Q: How does a helical binder cover a site that mixes greasy strand and helix surfaces with charged side chains and exposed backbone? The site is on an RCK C-terminal domain-containing protein from unclassified Nitrospirota.

Target: MHEAELPGVGRKFWIHTDAGEKVTIIRHSAGKREVYRFQKGEEFPSSVIELSEEEAREAGAVLSGEFRLRTVERMDVIVKEMSLEWVKVETGSHADGRTIRDLAIRTKTGVSILAILREDLCIPGPESSEVLKGDDVLLVIGRPEHHKRFRKVLAGE

Starting minibinder: MSEREELERLIRRFERWKKYLVRKLKELGGERLARFFDQLFDYLVRALRNVKDPEDRDMLIEIIKALFIEFLDIIQELERRRRRRRRRRRRRRR

In silico complex, binder last:
Amino acid sequence: MHEAELPGVGRKFWIHTDAGEKVTIIRHSAGKREVYRFQKGEEFPSSVIELSEEEAREAGAVLSGEFRLRTVERMDVIVKEMSLEWVKVETGSHADGRTIRDLAIRTKTGVSILAILREDLCIPGPESSEVLKGDDVLLVIGRPEHHKRFRKVLAGE
Amino acid sequence: MSEREELERLIRRFERWKKYLVRKLKELGGERLARFFDQLFDYLVRALRNVKDPEDRDMLIEIIKALFIEFLDIIQELERRRRRRRRRRRRRRR
């Protein structure tokens, strides 16, 4: 890709396609994009498309495959590498009576507590100051290998 | 269609699924789990509506999907257990 500054306007970018066409993009400093298509051997554009900054972001993600690929890759990574598990806090255990903060140093494992099921209560997204209690059931998300380490931390190991 | 409109359509679809799962859990005697799921889902949807970063939004969507899968598995297990109890009761009577 080639580029040049357009003083007072923005930046100009261009590429030549394998089919012999030229695509020129002017990225205005105000955020607007203009996309010019030049057919093979032509000095004048055959079409001009104006895009807002947001429209350009959407089109760019689709054109690069980055939007679908990033979404799919992140989804695949989350689904394949992360699992939900239910972990009970045993009465009298190390974690019983300690805050999530107190345990965090020992739980540098990548496991997140999504919610606490306490009797009939759901405590979603608990703050680090939340005190864990015996018989709490924690719904956690993390990589499978991190769950073992998380359980060890809850037990004081 | 705007990103906001697409997100709200997704949320409405998630809400229909949530209503279905809550009803199924209640029918199978899982009232406690139904309330837990309902409250956690409402929390995650509020977070999803307020998130600005597209990467965080996508992560929240995946967490919600994982939650649905987990609770579907729970429902299937509860249904299997109910069917087995009904079969054992019929055998004892006969």

A: It has to bury the nonpolar surface while giving polar groups partners or water. All structures and effects here are computed, and none is confirmed by experiment. Each mutant is compared with the template, the best design so far, and every substitution is in the binder.

Q: Take L33K, F36L and E55A together. L33 grazes target W86, F36 rests on target W86, A115, L117, C122 and L139, and E55 has no steady partner. Does binding rise, fall or hold?

A: It is predicted to fall sharply, with no reliable placement of the binder. Losing the ring or adding charge near target W86 could each explain that.

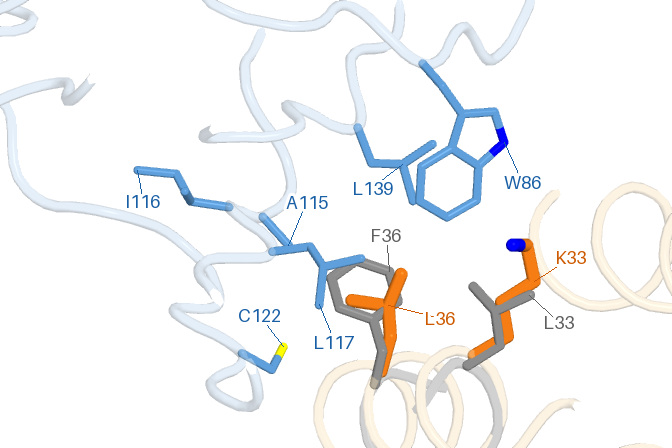
F36L and L33K by target W86, A115, L117, C122 and L139, with old side chains gray, new ones orange and the target blue. These views use one predicted model apiece and draw its polar contacts as dashes; the description keeps to bonds found in a majority of the models.

Q: Y43 lies against target P124 and G125. Does Y43I damage the interface?

A: Yes, predicted binding suffers badly, and no convincing complex forms. A branched side chain probably cannot replace a flat ring against proline and glycine.

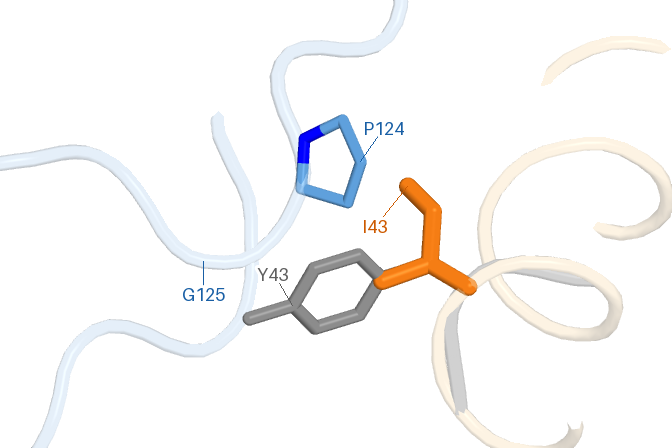
Y43I by target P124 and G125.

Q: R32 touches target L117 and hydrogen-bonds to the target's E119 backbone, while L40 meets target A115. Could R32V with L40M cost some grip?

A: Yes, the modelled grip loosens greatly and the pose is uncertain. Valine cannot make that hydrogen bond, but either substitution could be responsible.

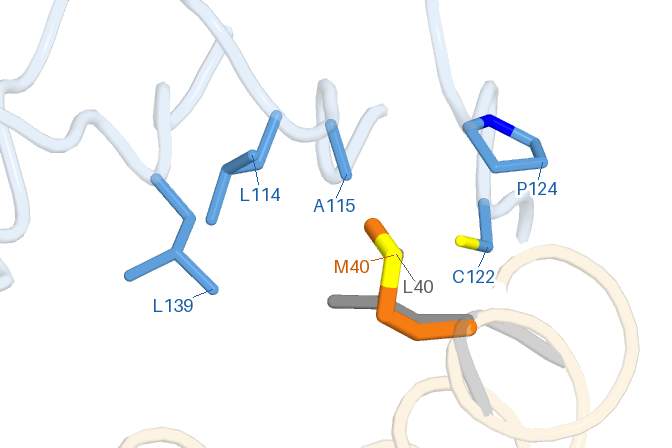
L40M by target L114, A115 and P124.

Q: A66, on helix 3, touches target L84. How would you classify A66L?

A: Predicted binding increases, and this becomes the template. The binder shifts and leucine reaches target V79 as well as L84, probably filling nonpolar space that alanine leaves empty.

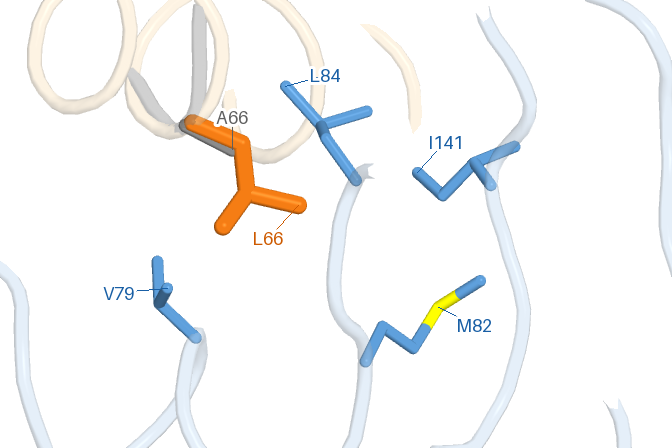
A66L by target V79, M82 and L84.

Q: Do E62K, I63F and R80Y together harm the interface? E62 brushes target I78 and V79, I63 contacts target L114 and I141, and R80 has no lasting contact.

A: Yes, binding likely suffers heavily. In a shifted pose, K62 meets target V79, F63 keeps the same partners and Y80 stays free. A crowding ring or a charge against nonpolar surface may be the cause.

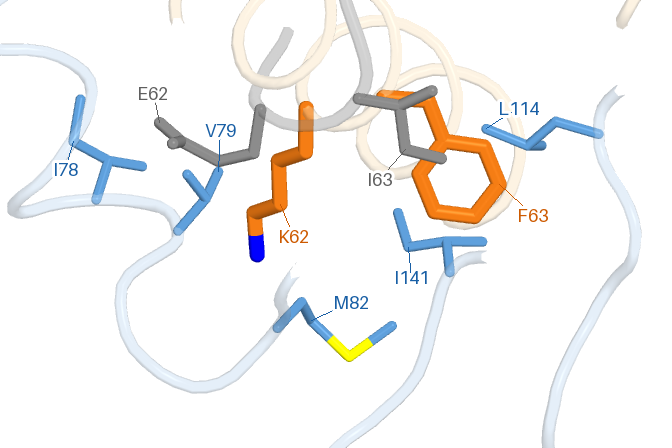
I63F and E62K by target I78, V79, L114 and I141.

Q: Could E62A, L72Q and D73Y weaken the hold? Only E62 touches the target, lightly, at I78 and V79.

A: No, the predicted hold tightens, and all three enter the template. The binder moves, A62 settles on target I78, and R32 gains a salt bridge to target D120. Q72 and Y73 make no steady contact. Removing charge beside a greasy helix plausibly helps, though its share is not isolated.

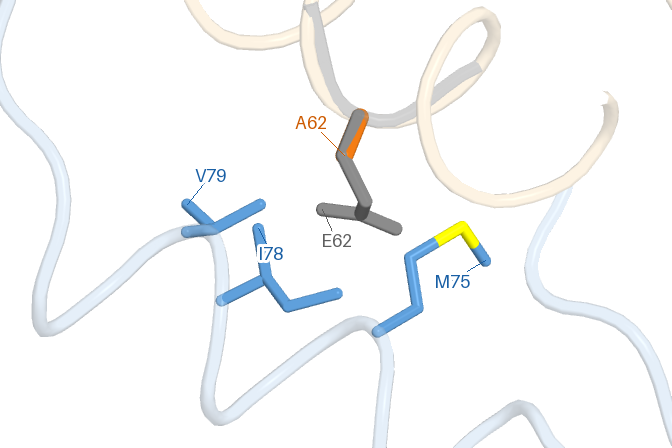
E62A by target M75, I78 and V79.

Q: Q72 has no regular target partner. Which way does Q72D move binding?

A: The prediction is about unchanged, so Q72 stays. The pose shifts, but aspartate finds no partner either.

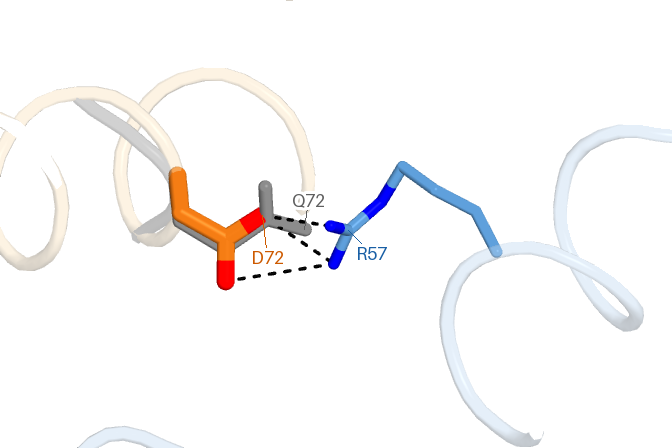
Q72D near target R57.

Q: L67 only skims target L84 and L139. Does L67K hurt the interface?

A: Yes, predicted binding drops steeply, with no trustworthy pose. Lysine probably puts a charge in a sheltered, nonpolar spot, or disturbs the binder's own core.

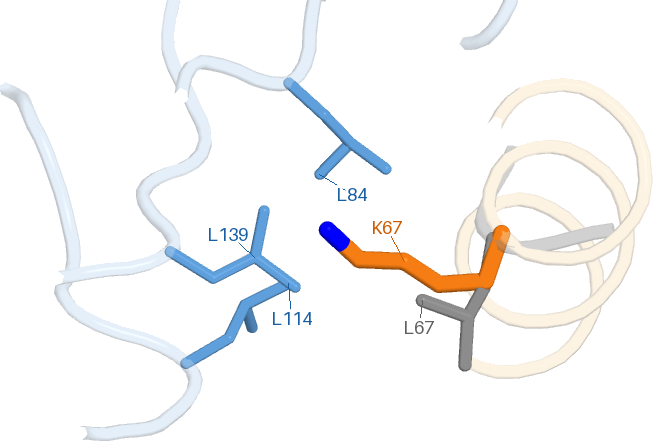
L67K by target L84, L114 and L139.

Q: Could L40M alone, replacing the leucine against target A115, cost grip?

A: Yes, a great deal in the prediction. Methionine touches target L114 and P124 as well as A115, but the binder shifts, suggesting that the longer chain fits poorly. This substitution could suffice to explain the earlier loss with R32V.

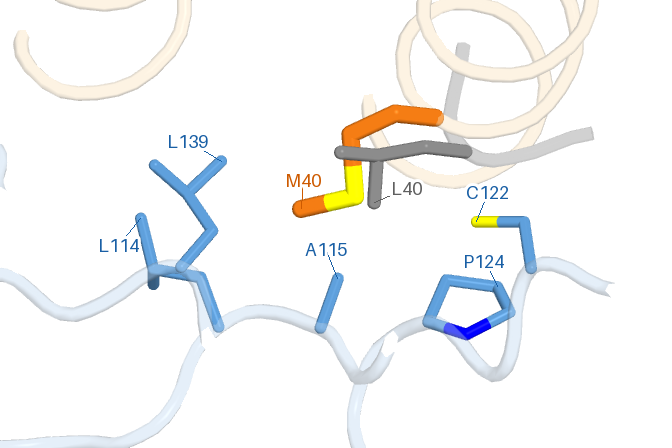
L40M by target L114, A115 and P124.

Q: I74 leans on target W86. What is the effect of I74L?

A: Computed binding is essentially unchanged, and I74 stays. Leucine meets the same tryptophan in an adjusted pose, so either shape seems to serve.

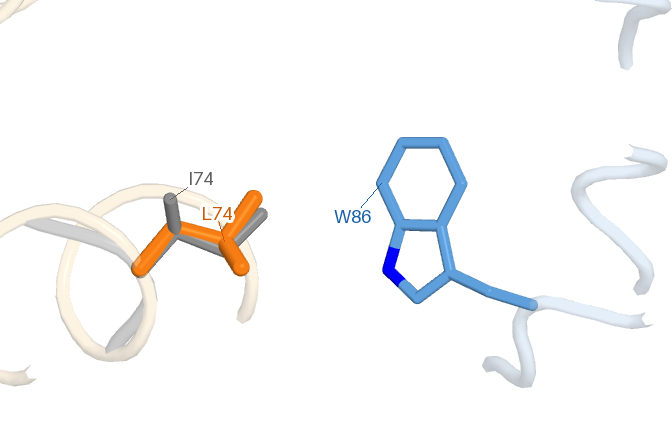
I74L by target W86.

Q: L66 now contacts target V79, M82 and L84. Is L66I damaging?

A: Yes, binding likely suffers. Isoleucine keeps target V79 and L84 but loses M82. Branching nearer the backbone probably shortens its useful reach.

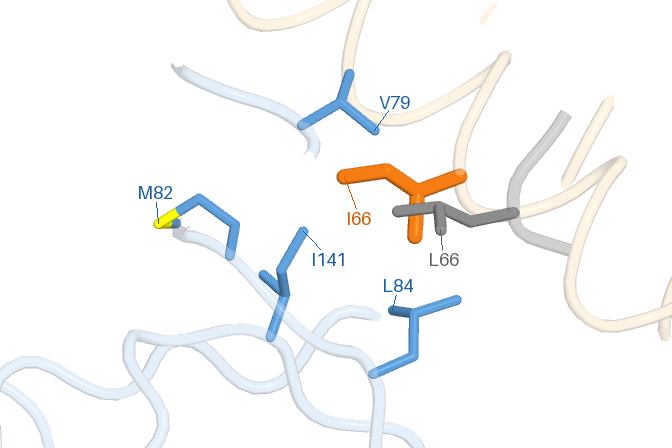
L66I by target V79, M82 and L84.

Q: Could Y20W, E55S and M59Q loosen the binder? M59 rests on target I78, and the others have no steady partners.

A: No, the modelled grip stays about as before, as does the template. The pose shifts and none of the new residues holds a contact, so M59's contact appears dispensable here.

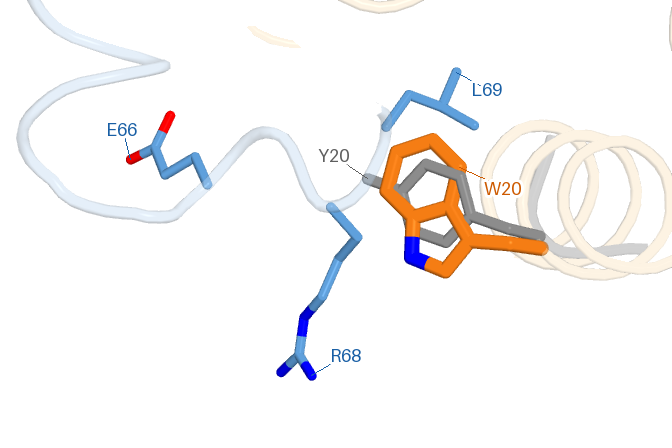
Y20W near target E66, R68 and L69.

Q: How do Q39V, L40W and D58S together affect binding? Q39 touches target C122 and hydrogen-bonds to its backbone, L40 meets target A115, and D58 grazes target M75.

A: Predicted binding decreases greatly, leaving no dependable pose. Tryptophan may be too large where methionine already fares poorly, and valine gives up the hydrogen bond, but their effects cannot be separated.

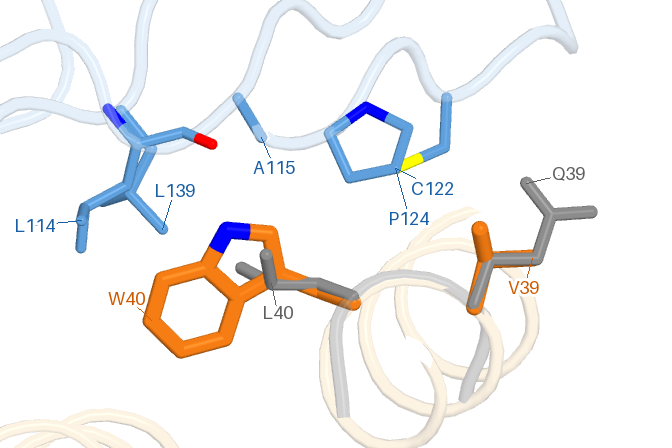
L40W and Q39V by target A115, C122 and P124.

Q: Y43 covers target P124 and G125, and E55 has no firm contact. Does Y43F with E55N impair the interface?

A: No, binding likely holds, and the template stays. With the pose shifted, F43 covers the same residues, N55 brushes target R74 and D58 rests on target M75. Set beside Y43I, this suggests the ring matters more than the hydroxyl.

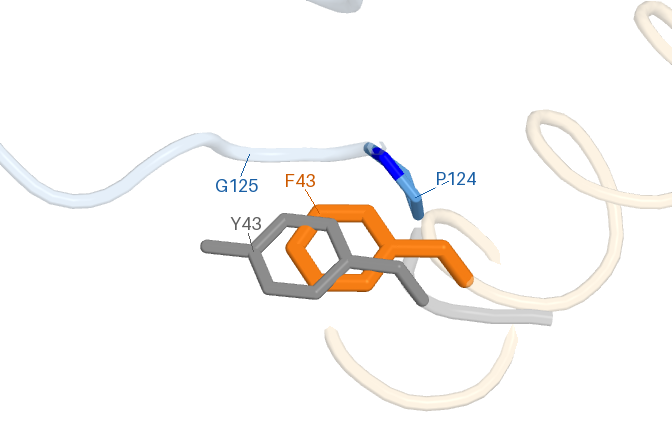
Y43F by target P124 and G125.

Q: F36 sits among target W86, A115, L117, C122 and L139, and A62 touches target I78. Could F36A with A62R cost grip?

A: Yes, the predicted grip weakens drastically and the placement is unreliable. Alanine would leave the pocket largely empty, and arginine brings bulk and charge to a nonpolar helix face. Either could account for it.

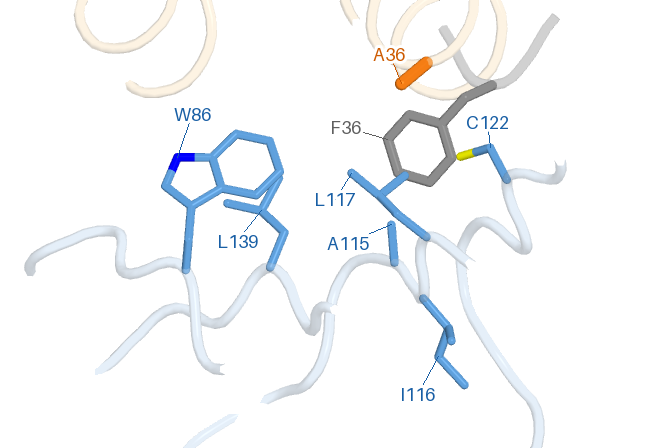
F36A by target W86, A115, L117, C122 and L139.

Q: Y20, on helix 1, makes no sustained target contact. How does Y20L classify?

A: About unchanged in the prediction, so Y20 remains. The pose moves, but leucine also stays clear of the target.

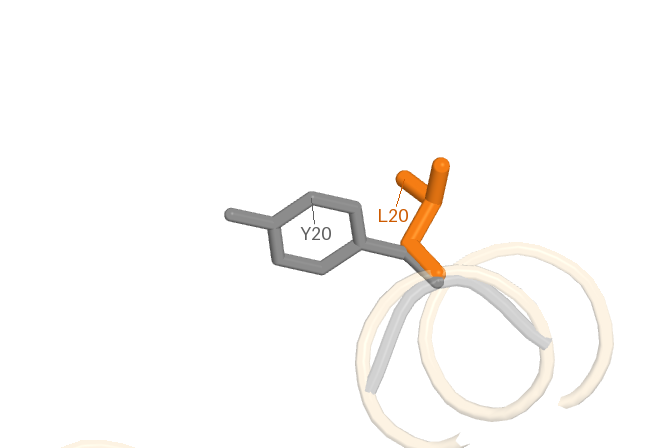
Y20L, with no target residue close enough to draw.

Q: K65 just reaches target M75, and R92, in the tail, has no steady partner. Do K65I and R92P harm the interface?

A: No, binding likely benefits, and both join the template. The binder shifts, I65 lies against target V79, and D58 gains a salt bridge to target R74. P92 stays unengaged, so the added nonpolar contact is the likelier cause, though it is not tested alone.

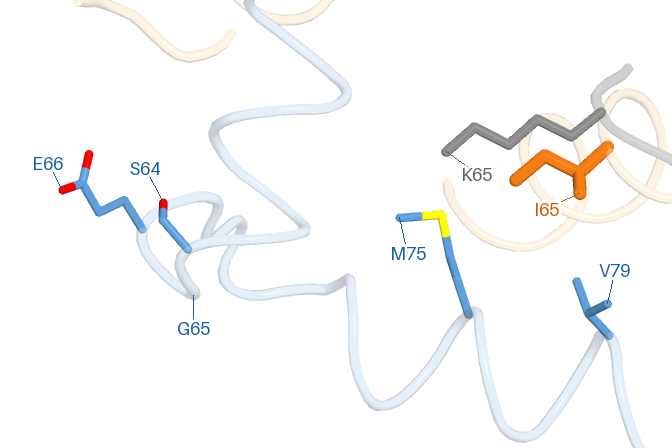
K65I by target M75 and V79.

Q: I63 nestles against target L114 and I141. Could I63T reduce the grip?

A: No, the computed grip is much as before, and I63 stays. Threonine keeps both contacts, perhaps because it branches as isoleucine does.

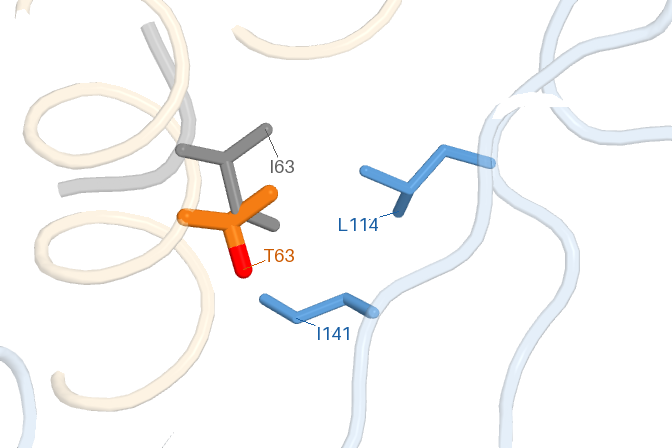
I63T by target L114 and I141.

Q: Which design comes out best overall?

A: The one carrying E62A, K65I, A66L, L72Q, D73Y and R92P. It has a confidently modelled interface and is predicted to bind far better than the start.

Final design: MSEREELERLIRRFERWKKYLVRKLKELGGERLARFFDQLFDYLVRALRNVKDPEDRDMLIAIIILLFIEFQYIIQELERRRRRRRRRRRRPRR

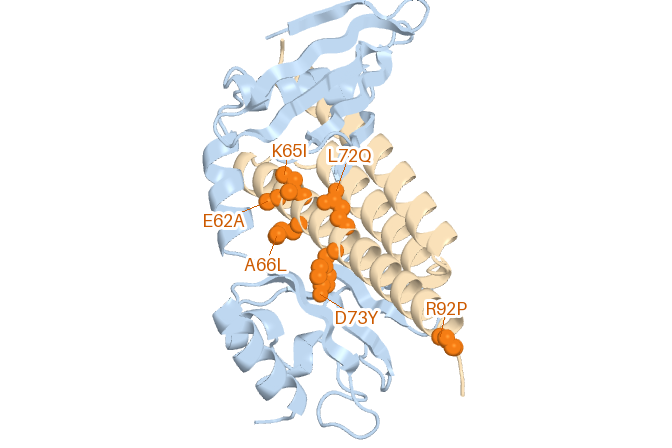
The final complex, with the target pale blue, the binder pale orange and side chains that differ from the start as orange spheres.

Q: What does this target want from a binder?

A: On helix 2, the predictions favor F36 in the pocket around target W86 and L117, leucine at 40 against target A115, and an aromatic ring at 43 over target P124 and G125. The case for F36 rests on its contacts and on mutants with several substitutions.

On helix 3, they favor nonpolar side chains facing target I78, V79, M82 and L84: leucine at 66, and probably alanine at 62 and isoleucine at 65. Position 63 accepts isoleucine or threonine, and 74 either isoleucine or leucine, while E70 and F71 engage target W86. Salt bridges frame this core, from R32 and R35 to target D120 and from D58 to target R74.

The predictions argue against methionine at 40, isoleucine at 43 or 66, and lysine at 67. Less certainly, they discourage shrinking F36, putting a large ring at 40 or 63, and placing a long charged side chain at 62.